# Mutating a minibinder against an Anaerotruncus head-tail adaptor protein

The starting design is a helical minibinder of 68 residues, which lays its second and fourth helices against the head-tail adaptor protein of Anaerotruncus.

Target sequence: MLNVANLVIDPAFAQNISLYRSSGKWDKGKFISNPPEQLTIIGSVQPAGEKDTIMTPQGNQIQAEVAVYSNSVIHTTRAGNDPGLSDEIEWSGARYRVMRVEDWHDFGYYKALCVRKAGGQ

Starting binder sequence: MSRVERALEVMRKRLPNQDPKFLREILELFYKRSPKRFDFLYSIIKNPKASKKRIILAILELPPEVQQ

The two are predicted to dock like this:
């Protein structure tokens, strides 16, 4: 199986991306978060394609706005041993929430489908 | 010269930061799994208006089809 991580981190493709990760704990269905951690990952932010769709919690299918390609793990909302909220990335002065992650780690990368956060936070 | 070798000769110039042996493995995989997808990738590599970023995306966005 071919690993293409070297393409994903190529300077012609990749850039440093600011990523904000919230960890914490679930208490009675409510997430009590630690202060967000700011990380830097190497990857590329691209416009989402026509087939890059997301199912919202309300059951609607929407178009992702950006796709992030990186060799770094990117998280959606998670429970278990390392609980947390979806990662957020900053791009072109806006913050985006990761809604779905395609795990291509056997090929050396992850693809995250993101939507812009409402309210500018 | 094989089709893979012709494509590699061009691709090396387009992605000079990449090891030619690695680029050959990519091209051989595409050619083996789908000659039609190989031809598409090659058409992008040959297009002087296609950016290096566009070439890399073409490789990343084809893995499911090439994997089949």
């Amino acid at each position: 199986m071919l690993n293409v991580a070297n393409l994903v981190i190529d300077p012609a493709f990749a850039q440093n991306i600011s990523l904000y990760r919230s960890s914490g704990k679930w208490d009675k269905g409510k997430f009590i978060s630690n202060p967000p951690e700011q990380l830097t990952i190497i990857g590329s932010v691209q416009p989402a394609g026509e087939k890059d769709t997301i199912m919202t919690p309300q059951g609607n299918q929407i178009q992702a706005e950006v796709a992030v390609y990186s060799n770094s793990v990117i998280h959606t909302t998670r429970a278990g041993n390392d609980p947390g909220l979806s990662d957020e990335i900053e791009w072109s002065g806006a913050r985006y929430r990761v809604m779905r992650v395609e795990d291509w780690h056997d090929f050396g990368y992850y693809k995250a489908l993101c939507v812009r956060k409402a309210g500018g936070q | 010269m094989s089709r893979v070798e012709r494509a590699l000769e061009v691709m090396r110039k387009r992605l000079p930061n990449q090891d030619p042996k690695f680029l050959r493995e990519i091209l051989e995989l595409f050619y083996k799994r789908s000659p039609k997808r190989f031809d598409f990738l090659y058409s992008i590599i040959k297009n002087p208006k296609a950016s290096k970023k566009r070439i890399i995306l073409a490789i990343l966005e084809l893995p499911p089809e090439v994997q089949q």

All structures and binding outcomes here are computed predictions, with no measured affinities behind them.

On helix 2, the binder's F22, I26 and L29 cover the target's N-terminal stretch around L2 and L7, while Q18, in a binder loop, hydrogen-bonds to target D10 and the N6 backbone. Helix 4 sets I56, L57, I59 and L60 against a largely hydrophobic target patch that includes L7, V8, F13, Y69 and Y109. Beside them, binder E61 hydrogen-bonds to target Y69 and forms a salt bridge with K111.

Each candidate is made from, and compared with, the best design so far, called the incumbent.

## 1. E25K+I26L

Both mutations fall in helix 2, where E25 only grazes target L2 and I26 rests against target L2 and L7. Predicted binding is essentially unchanged, and the starting design stays. K25 remains peripheral, L26 keeps L2 but loses L7, and binder F22 leaves target N6. The charge reversal is probably tolerated because position 25 is hardly engaged.

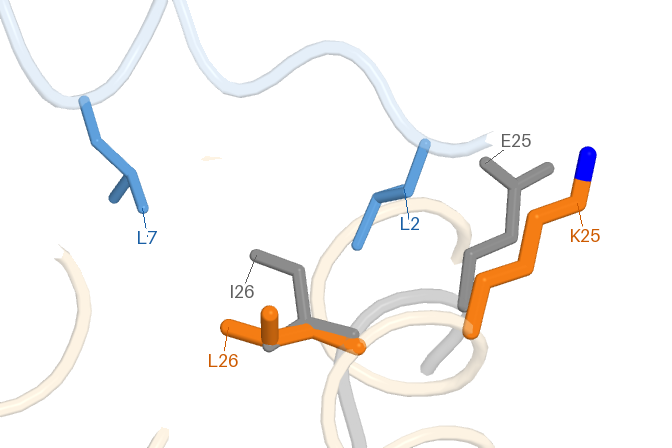
E25K+I26L beside target L2 and L7, with old side chains gray, new ones orange and target residues blue. Only one of the repeated predictions is pictured each time, with dashes for its possible hydrogen bonds; the text follows the consensus of the predictions, so the two can differ.

## 2. I26L

Here I26, in contact with target L2 and L7, becomes leucine on its own. Again the prediction hardly moves, and the mutation is not kept. L26 reaches only L2, suggesting that this position's contact with L7 contributes little.

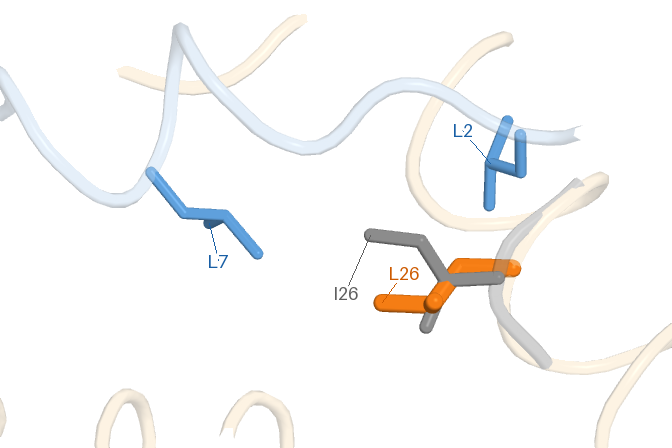
I26L with target L2 and L7.

## 3. L60D+E61D

In helix 4, L60 sits among target V4, V8, F13, Y69 and Y109, with a backbone hydrogen bond to Y109, while E61 engages target Y69 and K111. Changing both to aspartate is predicted to diminish binding severely, and the candidate is dropped.

The binder can no longer be placed reliably, so there are no new contacts to interpret. Burying a carboxylate in a hydrophobic patch is probably costly, and the shorter acid at 61 may miss its partners, but these effects cannot be separated.

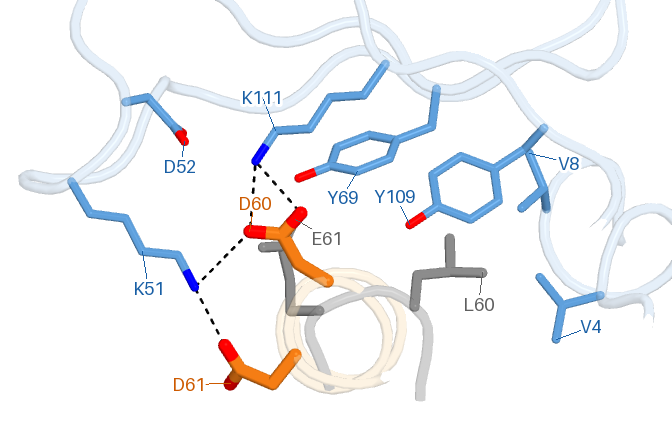
L60D+E61D with target residues including V4, V8, Y69, Y109 and K111.

## 4. K53S+L60V

Two helix 4 side chains shrink: K53, which leans on target F13, and L60 in the hydrophobic patch. The pair is predicted to boost binding and becomes the incumbent.

S53 still meets F13 and adds a hydrogen bond to target Q46. V60 retains target V8, Y69, Y109 and the backbone hydrogen bond but gives up V4 and F13, and binder F22 also loses V4. The new polar contact may offset the reduced packing, though the contacts give no clear explanation for the gain.

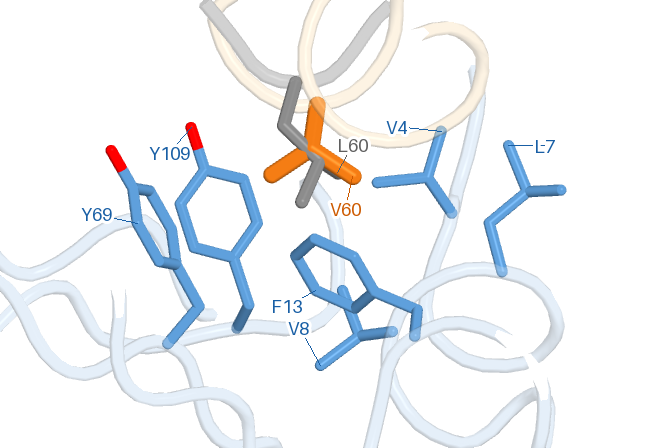
L60V among target V4, L7, V8, F13, Y69 and Y109.

## 5. V60I+Q67M

V60 contacts target V8, Y69 and Y109, and Q67, near the end of helix 4, lies against target F107. Together the mutations give a predicted boost to binding, and both are carried forward with S53.

I60 additionally reaches target V4, L7 and F13, while M67 stays on F107. The hydrogen bond from binder S53 moves from target Q46 to the A12 backbone. Isoleucine's extra carbon plausibly fills the patch better, and methionine suits an aromatic neighbor, so either could contribute.

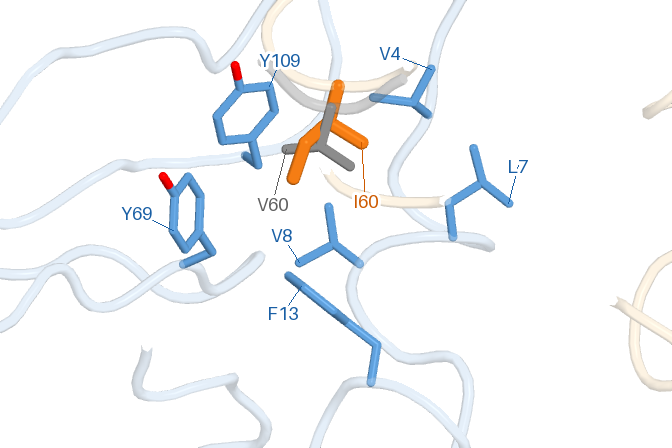
V60I with target V4, L7, V8, F13, Y69 and Y109.

## 6. L57V+E61I

On helix 4, L57 spans target F13, Q46 and Y69, and E61 makes its polar links to Y69 and K111. This candidate is predicted to diminish binding sharply, so the incumbent stands.

V57 falls short of Y69. I61 can form neither the hydrogen bond nor the salt bridge and only skims target Y69 and Y109, while binder I60 loses its packing against Y109. A loosened hold around these tyrosines is the likely cause.

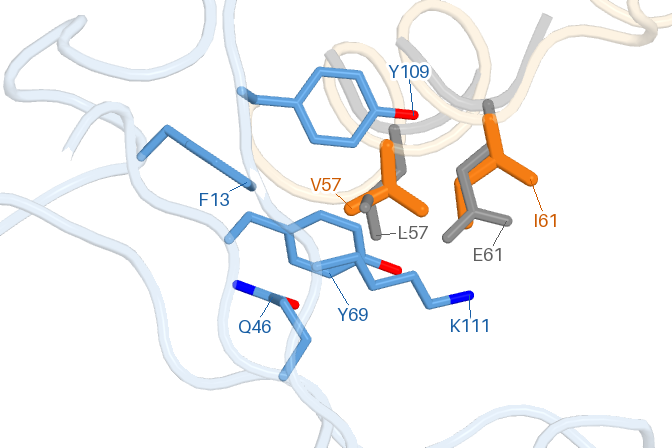
L57V+E61I facing target F13, Q46, Y69, Y109 and K111.

## 7. L15N+S53N

L15, in a binder loop, just brushes target L7, while S53 touches target F13 and hydrogen-bonds to the A12 backbone. With asparagine at both positions, predicted binding is greatly diminished, and neither is kept.

N53 trades those contacts for a hydrogen bond to target Q46, and N15 has only glancing contact with target D10. Binder I60 loses its packing against target Y109, although binder L62 and M67 pick up target F107 and W104, respectively. Lost aromatic packing at 53 and 60 could be responsible, as could an unsettled loop.

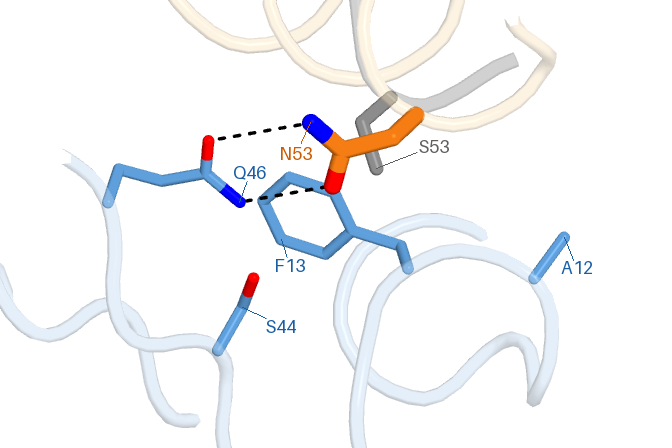
S53N near target A12, F13, S44 and Q46.

## 8. L15V

The same loop leucine, at the fringe of target L7, now becomes valine alone. This is predicted to diminish binding, and L15 stays.

V15 scarcely reaches target L7 and D10, and binder S53 switches its hydrogen bond from target A12 to Q46. These small shifts do not explain the loss. Leucine may instead support the binder's own loop, which would also fit the asparagine result.

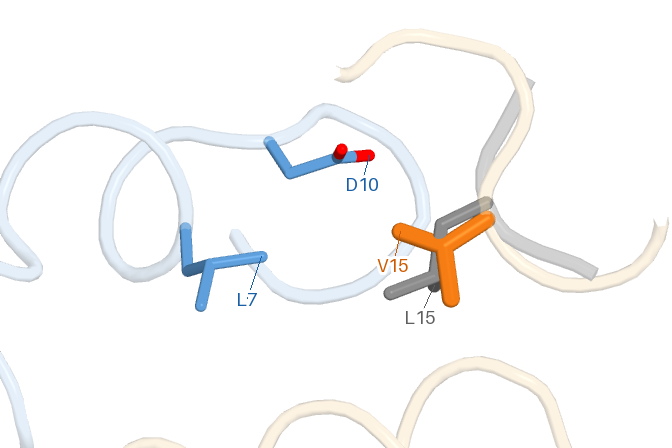
L15V beside target L7 and D10.

## 9. S53V+I60V

Valine replaces both S53, next to target A12 and F13, and I60, which spreads across the hydrophobic patch. Binding is predicted to hold roughly steady, leaving the incumbent in place.

V53 keeps F13 without the hydrogen bond, and V60 withdraws from target V4, L7 and F13. Either these losses cost little, or a more hydrophobic residue against F13 compensates for them.

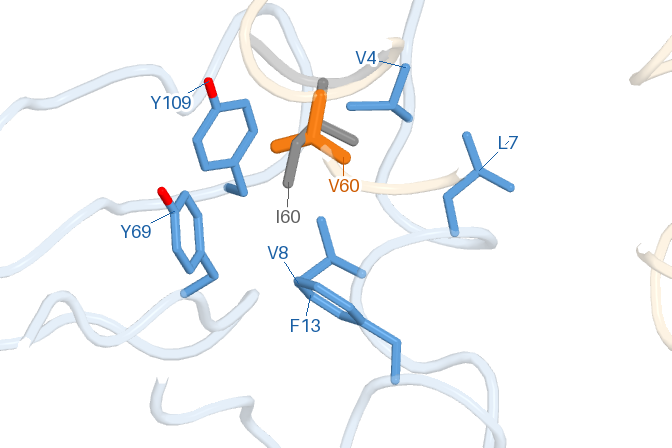
I60V amid target V4, L7, V8, F13, Y69 and Y109.

## 10. I26L+I60V

The same shortening of I60 in the patch is paired with a mutation of I26, which in this incumbent touches only target L2. The combination is predicted to diminish binding and is set aside.

L26 keeps L2, but V60 now holds only target Y69 and Y109. Binder F22 regains target V4, and binder S53 exchanges its bond to target A12 for one to Q46. Since I26L was neutral earlier, thinner packing at 60 is the likelier cause, though that test used a different background.

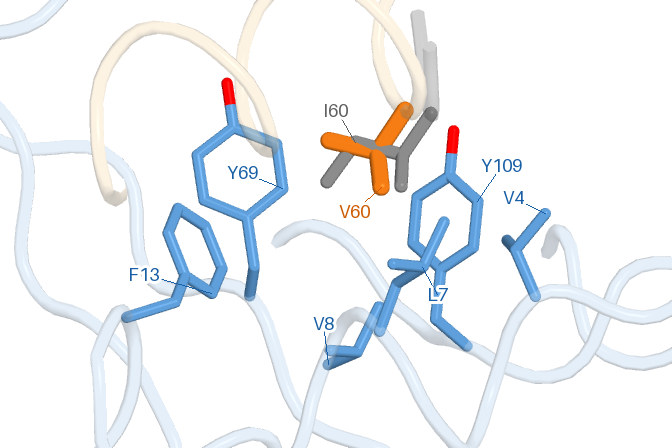
I60V against target V4, L7, V8, F13, Y69 and Y109.

## 11. F22L+I56V

F22 on helix 2 and I56 on helix 4 both contact target L7, and I56 also meets target D10 and F13. Trimming the two is expected to diminish binding, so both original residues remain.

L22 leaves L7 and merely grazes target L2 and N3, V56 loses D10, and binder I60 loses target V4 and L7. The smaller side chains appear to enclose L7 less well.

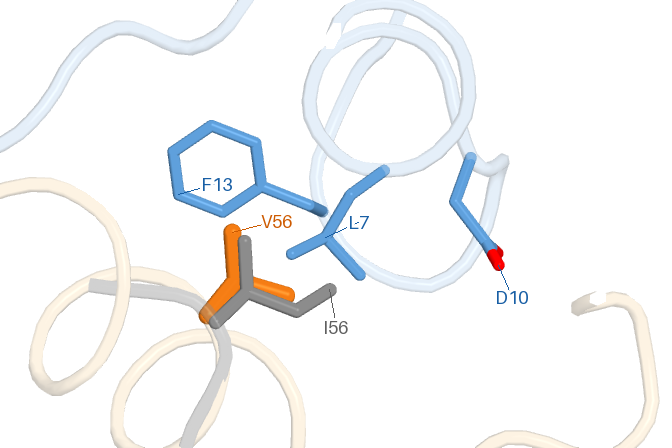
I56V with target L7, D10 and F13.

## 12. P63Y

P63 in helix 4 lay against target F107 at the start but has no consistent partner in the incumbent. Tyrosine here is predicted to boost binding, and this candidate takes over.

Y63 nestles against target N3, V4 and F107 and hydrogen-bonds to the L2 backbone. Binder E25 gains target L2 and binder P64 gains F107, while the bond from S53 to target A12 and the contact from I60 to V4 disappear. The gain belongs to this single mutation, probably because a long aromatic side chain with a polar tip reaches surface that proline cannot.

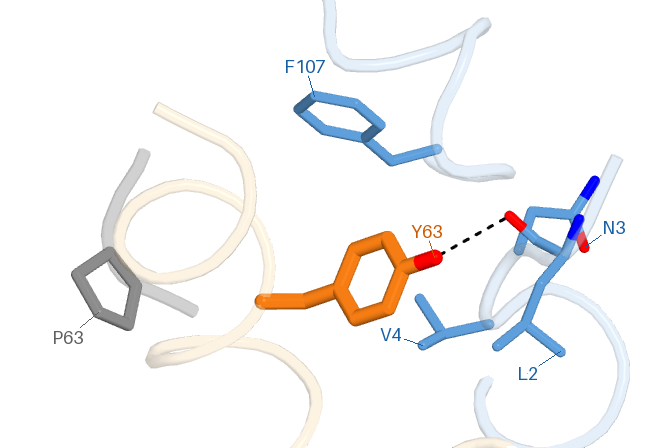
P63Y with target L2, N3, V4 and F107, the old binder superimposed on the new pose.

## 13. S53K

S53, now touching only target F13, reverts to the original lysine. No appreciable change in binding is predicted, and serine stays. K53 lies along target F13 and Q46, its aliphatic stem apparently an adequate substitute. That cautions against crediting serine alone for the gain in candidate 4.

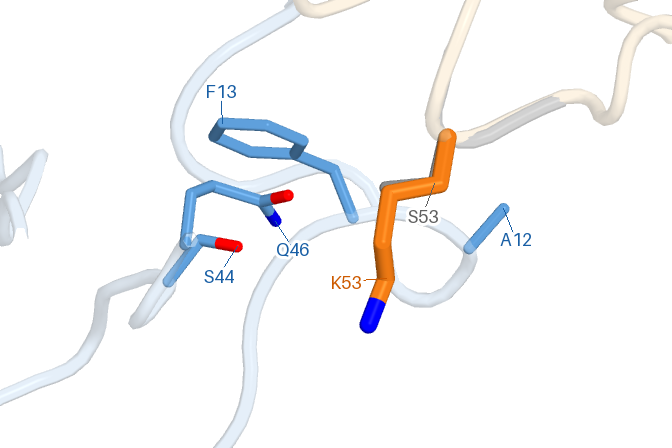
S53K beside target A12, F13, S44 and Q46.

## 14. I56F+E61K

I56, against target L7, D10 and F13, becomes aromatic, while E61, the partner of target Y69 and K111, reverses charge. The prediction is for strongly diminished binding, and the pair is discarded.

F56 loses D10 but extends to target V8, S44 and Y69. K61 loses both polar links and only brushes target G49 and Y69. Among other shifts, binder Q18 and F22 stop packing against target N6, and binder L29 leaves target L2. Lysine may be repelled by K111, and the bulky ring may displace its neighbors.

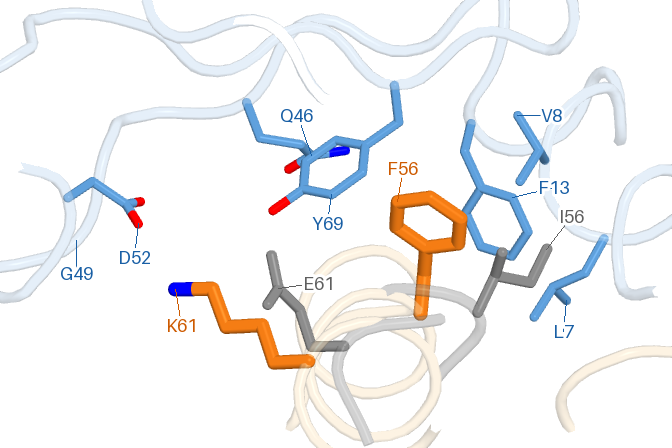
I56F+E61K with target residues including L7, V8, F13, G49 and Y69.

## 15. I26F+E61P

Phenylalanine replaces I26 beside target L2, and proline replaces E61 opposite target Y69 and K111. These mutations are predicted to diminish binding and are not retained.

F26 adds target V4, and binder N17 and Y63 gain packing against target P11 and L2, respectively. However, P61 makes only faint contact with target Y109, binder I59 and I60 lose target L7, and I60 also loses Y69. The missing polar links, perhaps with a proline-distorted helix, seem to outweigh the additions.

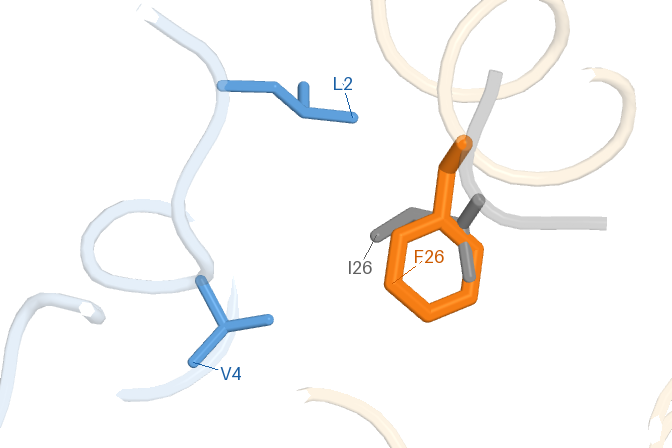
I26F next to target L2 and V4.

## 16. E25L

E25 on helix 2, which now rests against target L2, becomes leucine. Predicted binding stays about level, so the incumbent is kept. L25 also contacts L2, but binder L29 loses it, and binder I60 gains target V4 while losing packing against L7 and Y109. The extra hydrophobicity seems only to redistribute contacts.

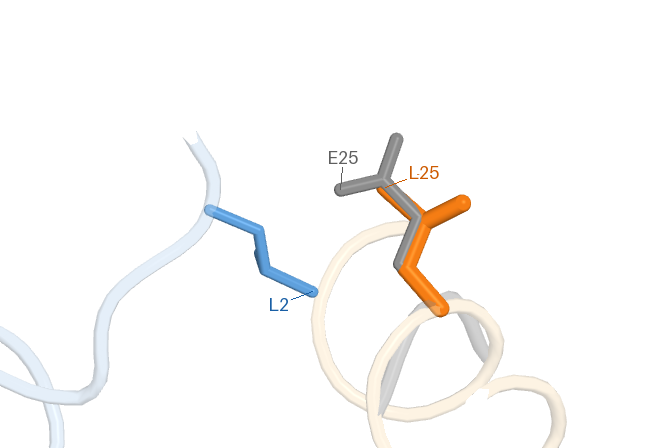
E25L beside target L2.

## The resulting design and what the target favors

The best design is candidate 12, which carries K53S+L60I+P63Y+Q67M relative to the start. Together these mutations are predicted to boost binding greatly, and the interface is modelled with confidence.

Final binder sequence: MSRVERALEVMRKRLPNQDPKFLREILELFYKRSPKRFDFLYSIIKNPKASKSRIILAIIELYPEVMQ

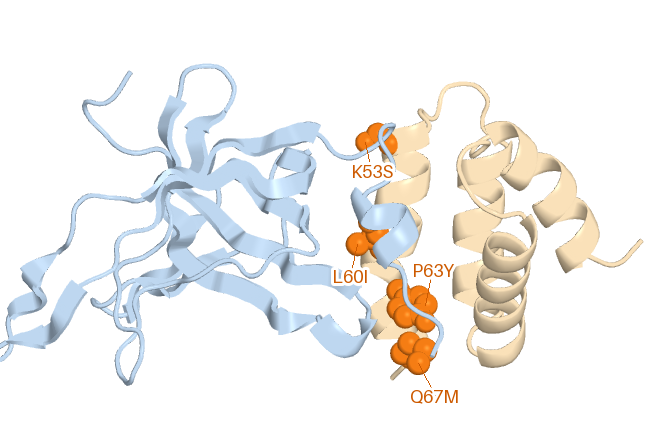
The whole final complex, with the target pale blue, the binder pale orange and side chains that differ from the start as orange spheres.

The predictions favor a hydrophobic face on helix 4, with I56, L57, I59 and I60 covering the target patch of L7, V8, F13, Y69 and Y109. At binder position 60, isoleucine looks the best choice, though leucine and sometimes valine serve. Beside it, they favor glutamate at 61 for target Y69 and K111: every candidate replacing it fares worse, although each also carries another mutation. Tyrosine at 63, bridging the target's N-terminus and F107, is the one gain traced to a single mutation, while methionine at 67 is supported only as part of a pair.

Elsewhere on the binder, Q18 supplies hydrogen bonds throughout but is never tested, aromatic F22 helps cover target L7, and leucine is preferred at 15 despite little direct contact. Positions 25 and 53 are more permissive, and 26 accepts leucine in the starting background. The changes to avoid, judging from paired mutations, are a charge at 60, loss of the glutamate at 61, smaller side chains at 22, 56 or 57, and possibly a bulky ring at 56 or asparagine at 53.